# Mutations in a minibinder against a bacterial glycerophosphodiester phosphodiesterase

The target is a bacterial glycerophosphodiester phosphodiesterase, an enzyme that hydrolyses glycerophosphodiesters. The site occupied by the 65-residue minibinder consists almost entirely of loops, which carry basic, acidic and aromatic side chains.

Target sequence: MSTSSQPGQSKPLNFAHRGGRRWAPENTLSAFRKSVELGVDGIELDIHKCKSGELVVIHDDTVDRTTGGTGRVKDMTWDELSKLDAGSWYDKQFAGEKLPLLKEVLDLVNGKLTINVEIKNCPTLYAGIEDDLLAMLEKYPYPERIVISSFDHEVIHSIAGKSKKYKLALLGDSIIHDLPGYAKKVGAQCWNPDFDCVRPDSMKVAHDGGLEVNTWTVNKLEDWQHAKDLHVDTIITDDPEGLKTFLTDTATK

Starting binder sequence: EDLEDILLRRAKEVAERAGLDEDAYFEMVHSGDFRDRRDERRVRQNPELQELLRLLRAVRRARAE

All structures and changes in binding described here come from computation, not from experiment. Each variant is built on the incumbent, the best design so far, and compared with it. Mutations always refer to the binder.

## D33E

In the starting design, binder D33 lies in a loop and forms a salt bridge with target R21. Lengthening it to glutamate is predicted to stabilize the complex, and the variant becomes the incumbent.

E33 keeps that bridge, pairs with target R18 and R65 as well, and rests against R65. Binder R35 also gains a salt bridge to target D194. The extra methylene probably carries the carboxylate far enough into the arginine cluster to outweigh repulsion from nearby target E26 and D60.

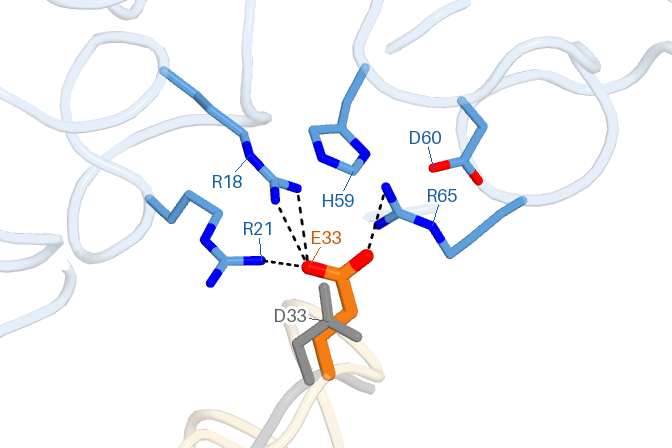
D33E, with the old binder laid onto the new pose, shows the old side chain in gray, the new one in orange and target R18, R21, H59, D60 and R65 in blue. Here and below, any dashes link polar atoms that lie close in one sampled model; the text counts only contacts that most of the models share.

## R57Y

Binder R57, in helix 4, has no lasting contact with the target. With tyrosine in its place, predicted stability is about the same, so the incumbent stands. Y57 finds no steady partner either. Elsewhere, binder E27 and S31 engage target R21, while E27 approaches the like charge of target D238, with no evident net benefit.

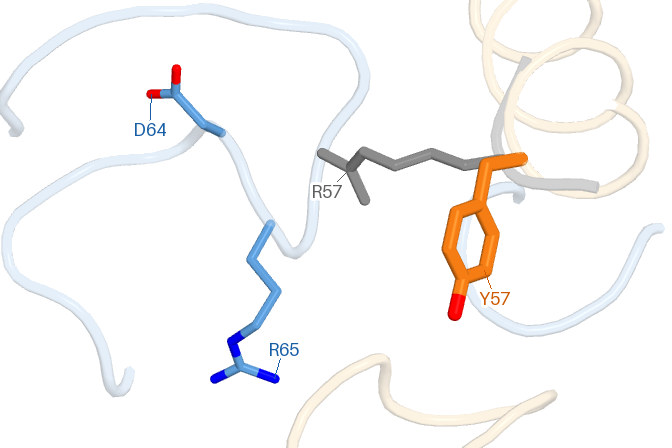
R57Y is shown with target D64 and R65.

## D23E+E65Q

Binder D23, in helix 2, forms a salt bridge with target R22, while the C-terminal E65 has no steady partner. Together, these mutations are predicted to stabilize the complex, and both are carried forward.

E23 gives up R22 to lie against and hydrogen-bond with target N219, although this brings it near target D238. Binder Q65 hydrogen-bonds to the backbone of target G68. Either the longer acid or the neutral amide could account for the gain.

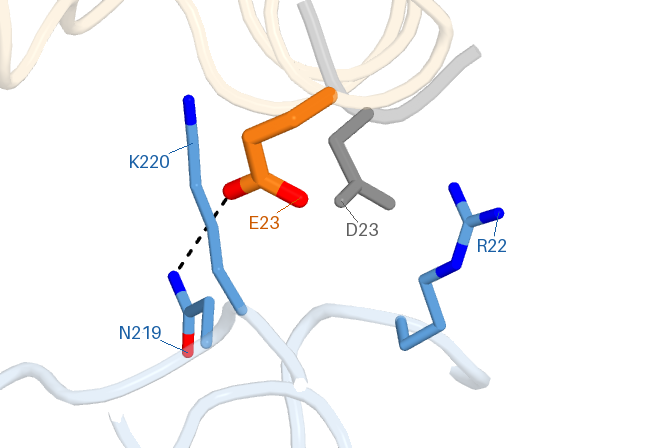
D23E is shown with target R22, N219 and K220.

## N46H

The binder's loop residue N46 makes no persistent contact with the target. Histidine is predicted to leave stability essentially unchanged and is not adopted. It too stays unengaged, which probably explains the indifference.

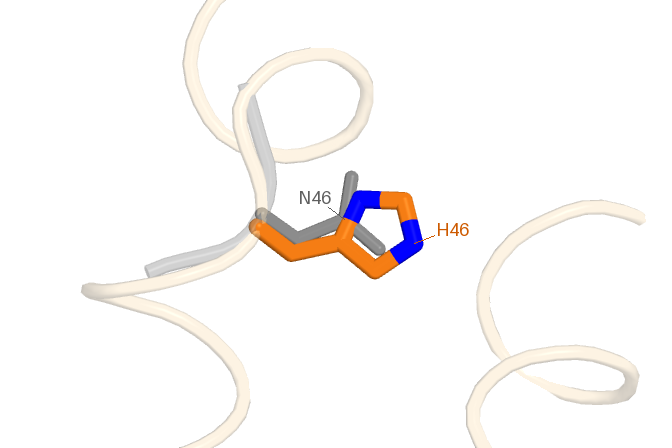
N46H has no target residue close enough to be drawn.

## A64S

Binder A64, in helix 4, rests against target D85. Serine is predicted neither to stabilize nor to destabilize the complex appreciably, and alanine stays. S64 keeps the same packing, suggesting that either small side chain fits. Binder S31 gains a hydrogen bond to target R21, while binder R61 and R63 lose touch with target T70 and S88, respectively.

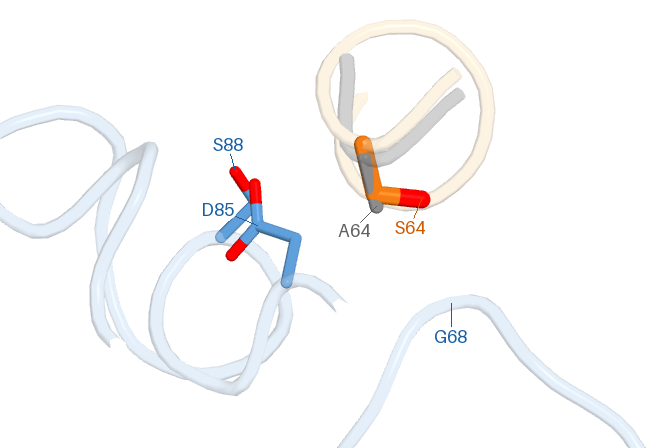
A64S appears beside target G68, D85 and S88.

## E23Y

The incumbent's E23 touches and hydrogen-bonds to target N219, close to the like charge of target D238. Tyrosine makes little difference to predicted stability, so glutamate is retained. Y23 preserves the contacts with N219 and also leans on target K220. A negative charge therefore seems dispensable here.

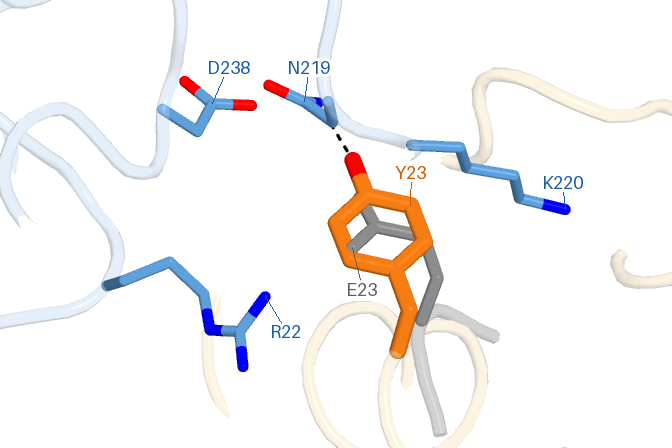
E23Y is shown with target R22, N219, K220 and D238.

## R63T

From helix 4, binder R63 lies against target S88, K92 and A95. Threonine is predicted to destabilize the complex and is set aside.

T63 reaches only S88. Hydrogen bonds also disappear from binder R61 to target G69 and T70, and from binder Q65 to target G68. The long arginine probably covers a surface that a short, branched residue cannot, helping to seat this end of the helix.

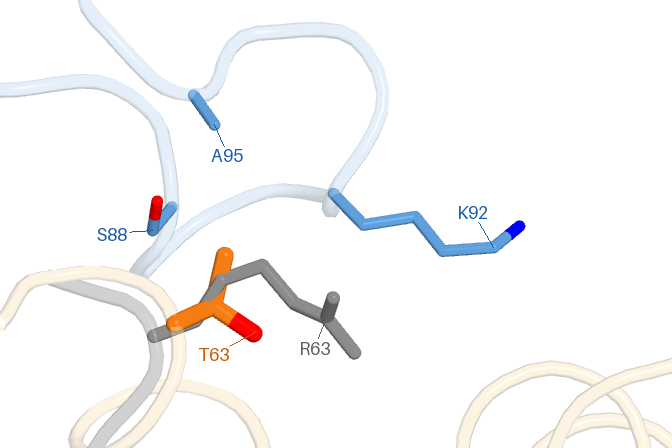
R63T appears with target S88, K92 and A95.

## D21G+G32K

Both positions lie in binder loops: D21 forms a salt bridge with target K220, and G32 has no steady contact. The pair is predicted to destabilize the complex severely, and the incumbent remains.

The variant cannot be placed reliably on the target, so its contacts are unknown. Losing the acid opposite K220 could be responsible, as could adding a lysine near the target's arginines. Moving glycines may also alter the shape of the loops.

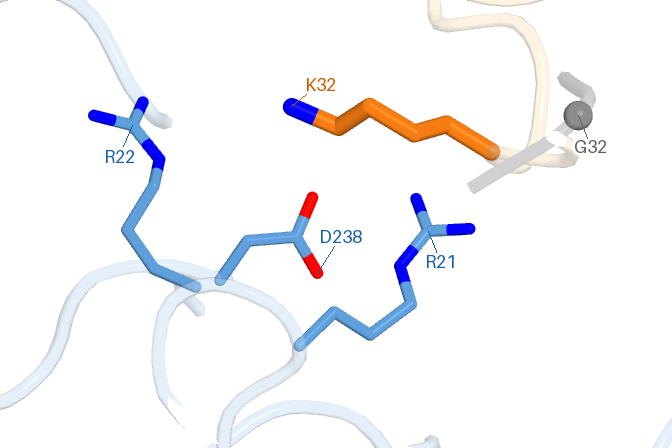
G32K is shown with target R21, R22 and D238.

## E33D

Binder E33 pairs with target R18, R21 and R65 and lies against R65. Returning to aspartate is predicted to destabilize the complex, so glutamate stays. D33 still bridges to R18 and R21 but loses R65, which supports the inference that reach matters here as well as charge.

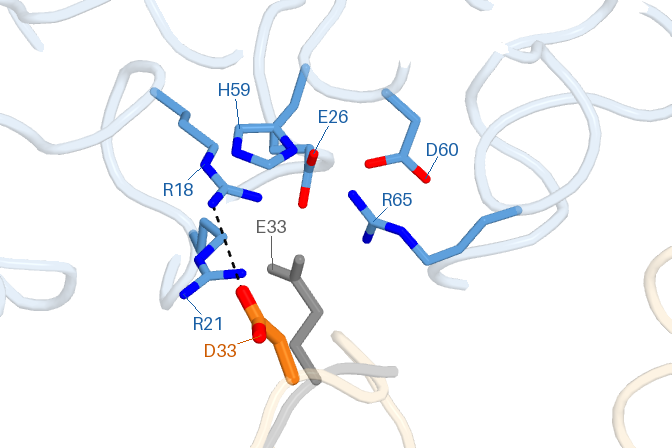
E33D is drawn among target R18, R21, E26, H59, D60 and R65.

## V29T

Binder V29, in helix 2, only grazes target Y90. Threonine, similar in shape but polar, is predicted to stabilize the complex and joins the incumbent. T29 is just as marginal a neighbour of Y90, and binder H30 loses a hydrogen bond to that residue's backbone. The contacts do not explain the gain.

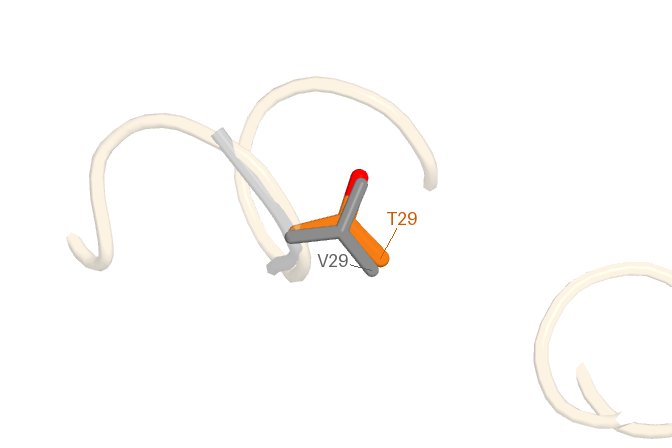
V29T is shown with no target residue near enough to include.

## R54E

Binder R54, in helix 4, has no regular partner on the target. Reversing its charge leaves the predicted stability much as it was, and arginine is kept. E54 is likewise unengaged, so charge at this position appears to matter little.

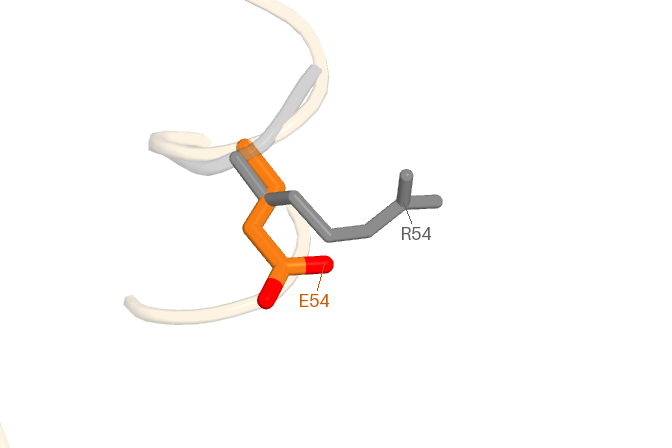
R54E lies too far from the target for any target residue to be drawn.

## D21G+E23R

In the incumbent, binder D21 forms a salt bridge with target K220, and binder E23 now rests against the same lysine. This combination is predicted to destabilize the complex greatly and is not kept.

No dependable bound arrangement emerges. Removing one acid and turning another into a base plausibly makes this region a poor match for K220. D21G is shared with the other variant that could not be placed, which casts suspicion on it, although neither variant isolates it.

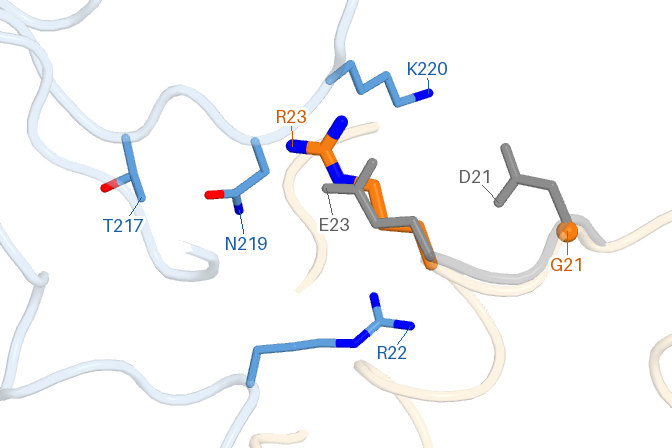
D21G+E23R, laid onto the earlier design's pose, is shown with target R22, T217, N219 and K220.

## D5K+Q65Y

Binder D5, in helix 1, forms a salt bridge with target K92, and binder Q65 hydrogen-bonds to the backbone of target G68. The double mutation is predicted to destabilize the complex strongly, leaving the incumbent in place.

Neither new residue holds a contact. Binder E4 and F26 lose their packing against target K92 and Y90, respectively. Binder R61 loses its bond to target G69, though binder R57 gains one to the backbone of target R65. Repulsion between the new lysine and K92 is a plausible cause, but the tyrosine may contribute.

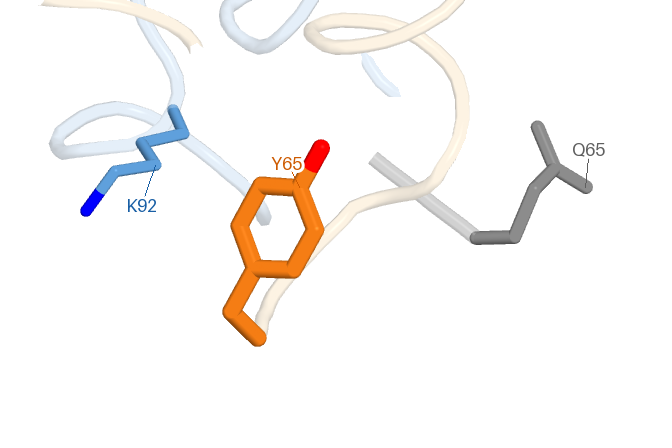
Q65Y is shown with target K92, with the old binder laid onto the new pose.

## D5G

Here binder D5, the salt-bridge partner of target K92, changes alone. Glycine is predicted to destabilize the complex sharply, and aspartate is retained.

G5 makes no steady contact, binder E4 loses its packing and hydrogen bond with K92, and binder F26 again parts from target Y90. The salt bridge may hold these neighbouring contacts in register, and glycine may also loosen the helix.

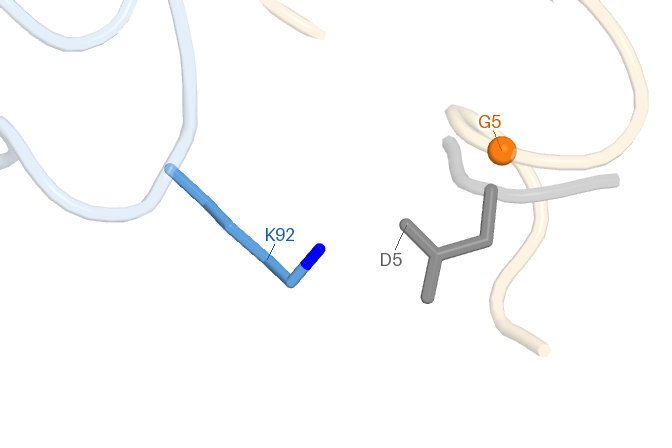
D5G appears with target K92.

## R61N

Binder R61, in helix 4, hydrogen-bonds to target T70 and to the backbone of target D64 and G69. Asparagine is predicted to stabilize the complex, and this variant becomes the incumbent.

N61 merely brushes target G68, but binder R57 now hydrogen-bonds to the backbone of target D64, R65 and T67. The shorter residue may make room for R57, one helical turn away, to engage this loop more favorably.

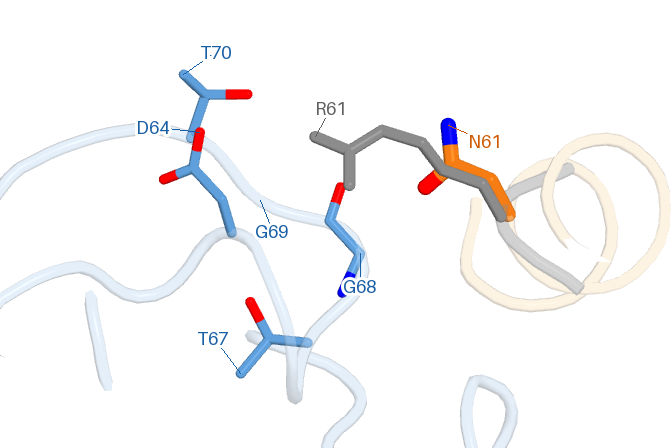
R61N is shown with target D64, T67, G68, G69 and T70.

## E33V

Binder E33 still pairs with target R18, R21 and R65, near the acidic target residues E26 and D60. Valine is predicted to destabilize the complex by a wide margin and is rejected.

V33 rests against R21 but cannot form salt bridges. Binder S31 loses its backbone hydrogen bond to target R65, and binder E23 shifts from target K220 to target R22. Leaving the arginine cluster without this countercharge is the likely cost.

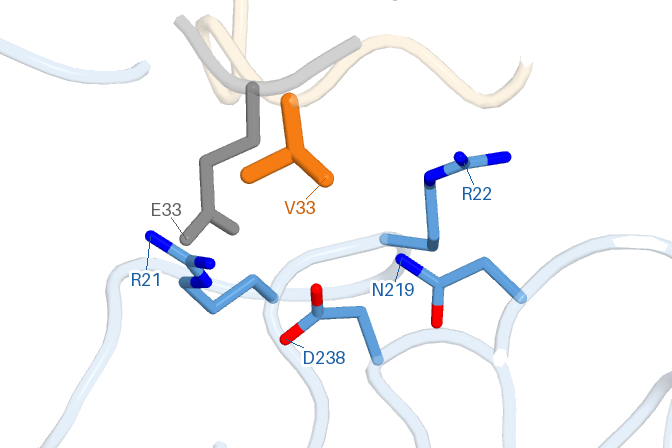
E33V, with the old binder laid onto the new pose, is shown with target R21, R22, N219 and D238.

## The final design and what the predictions favor

The best design carries D23E+V29T+D33E+R61N+E65Q and is predicted to form a far more stable complex than the starting design, with a confidently modelled interface.

Final binder sequence: EDLEDILLRRAKEVAERAGLDEEAYFEMTHSGEFRDRRDERRVRQNPELQELLRLLRAVRNARAQ

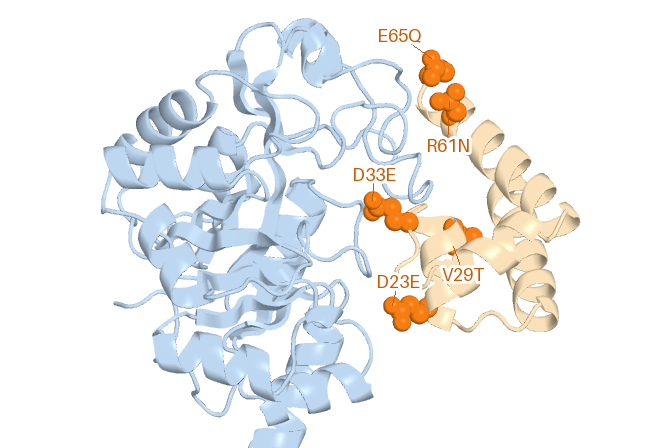
The final complex shows the target in pale blue, the binder in pale orange and the side chains that differ from the start as orange spheres.

The predictions chiefly favor acids facing the target's basic residues. Binder position 33 does best with glutamate, which spans target R18, R21 and R65, and position 5 with aspartate opposite target K92. Binder D21, opposite target K220, also looks worth keeping, though that evidence comes from double mutations. Position 23 accepts glutamate or tyrosine.

Along binder helix 4, the models favor a long arginine at 63 and asparagine at 61, with R57 then bonding to the target backbone. Alanine or serine fits at 64. Binder T29 is favored for unclear reasons, and Q65 as part of a pair. Binder F26, H30 and R60 cover target Y90, but no variant tests them.

The predictions disfavor shortening or neutralizing binder E33, removing the acid at 5, shortening R63, and combining glycine at 21 with a base at 23 or 32. Mutations away from the interface, at 46 and 54, bring no predicted benefit.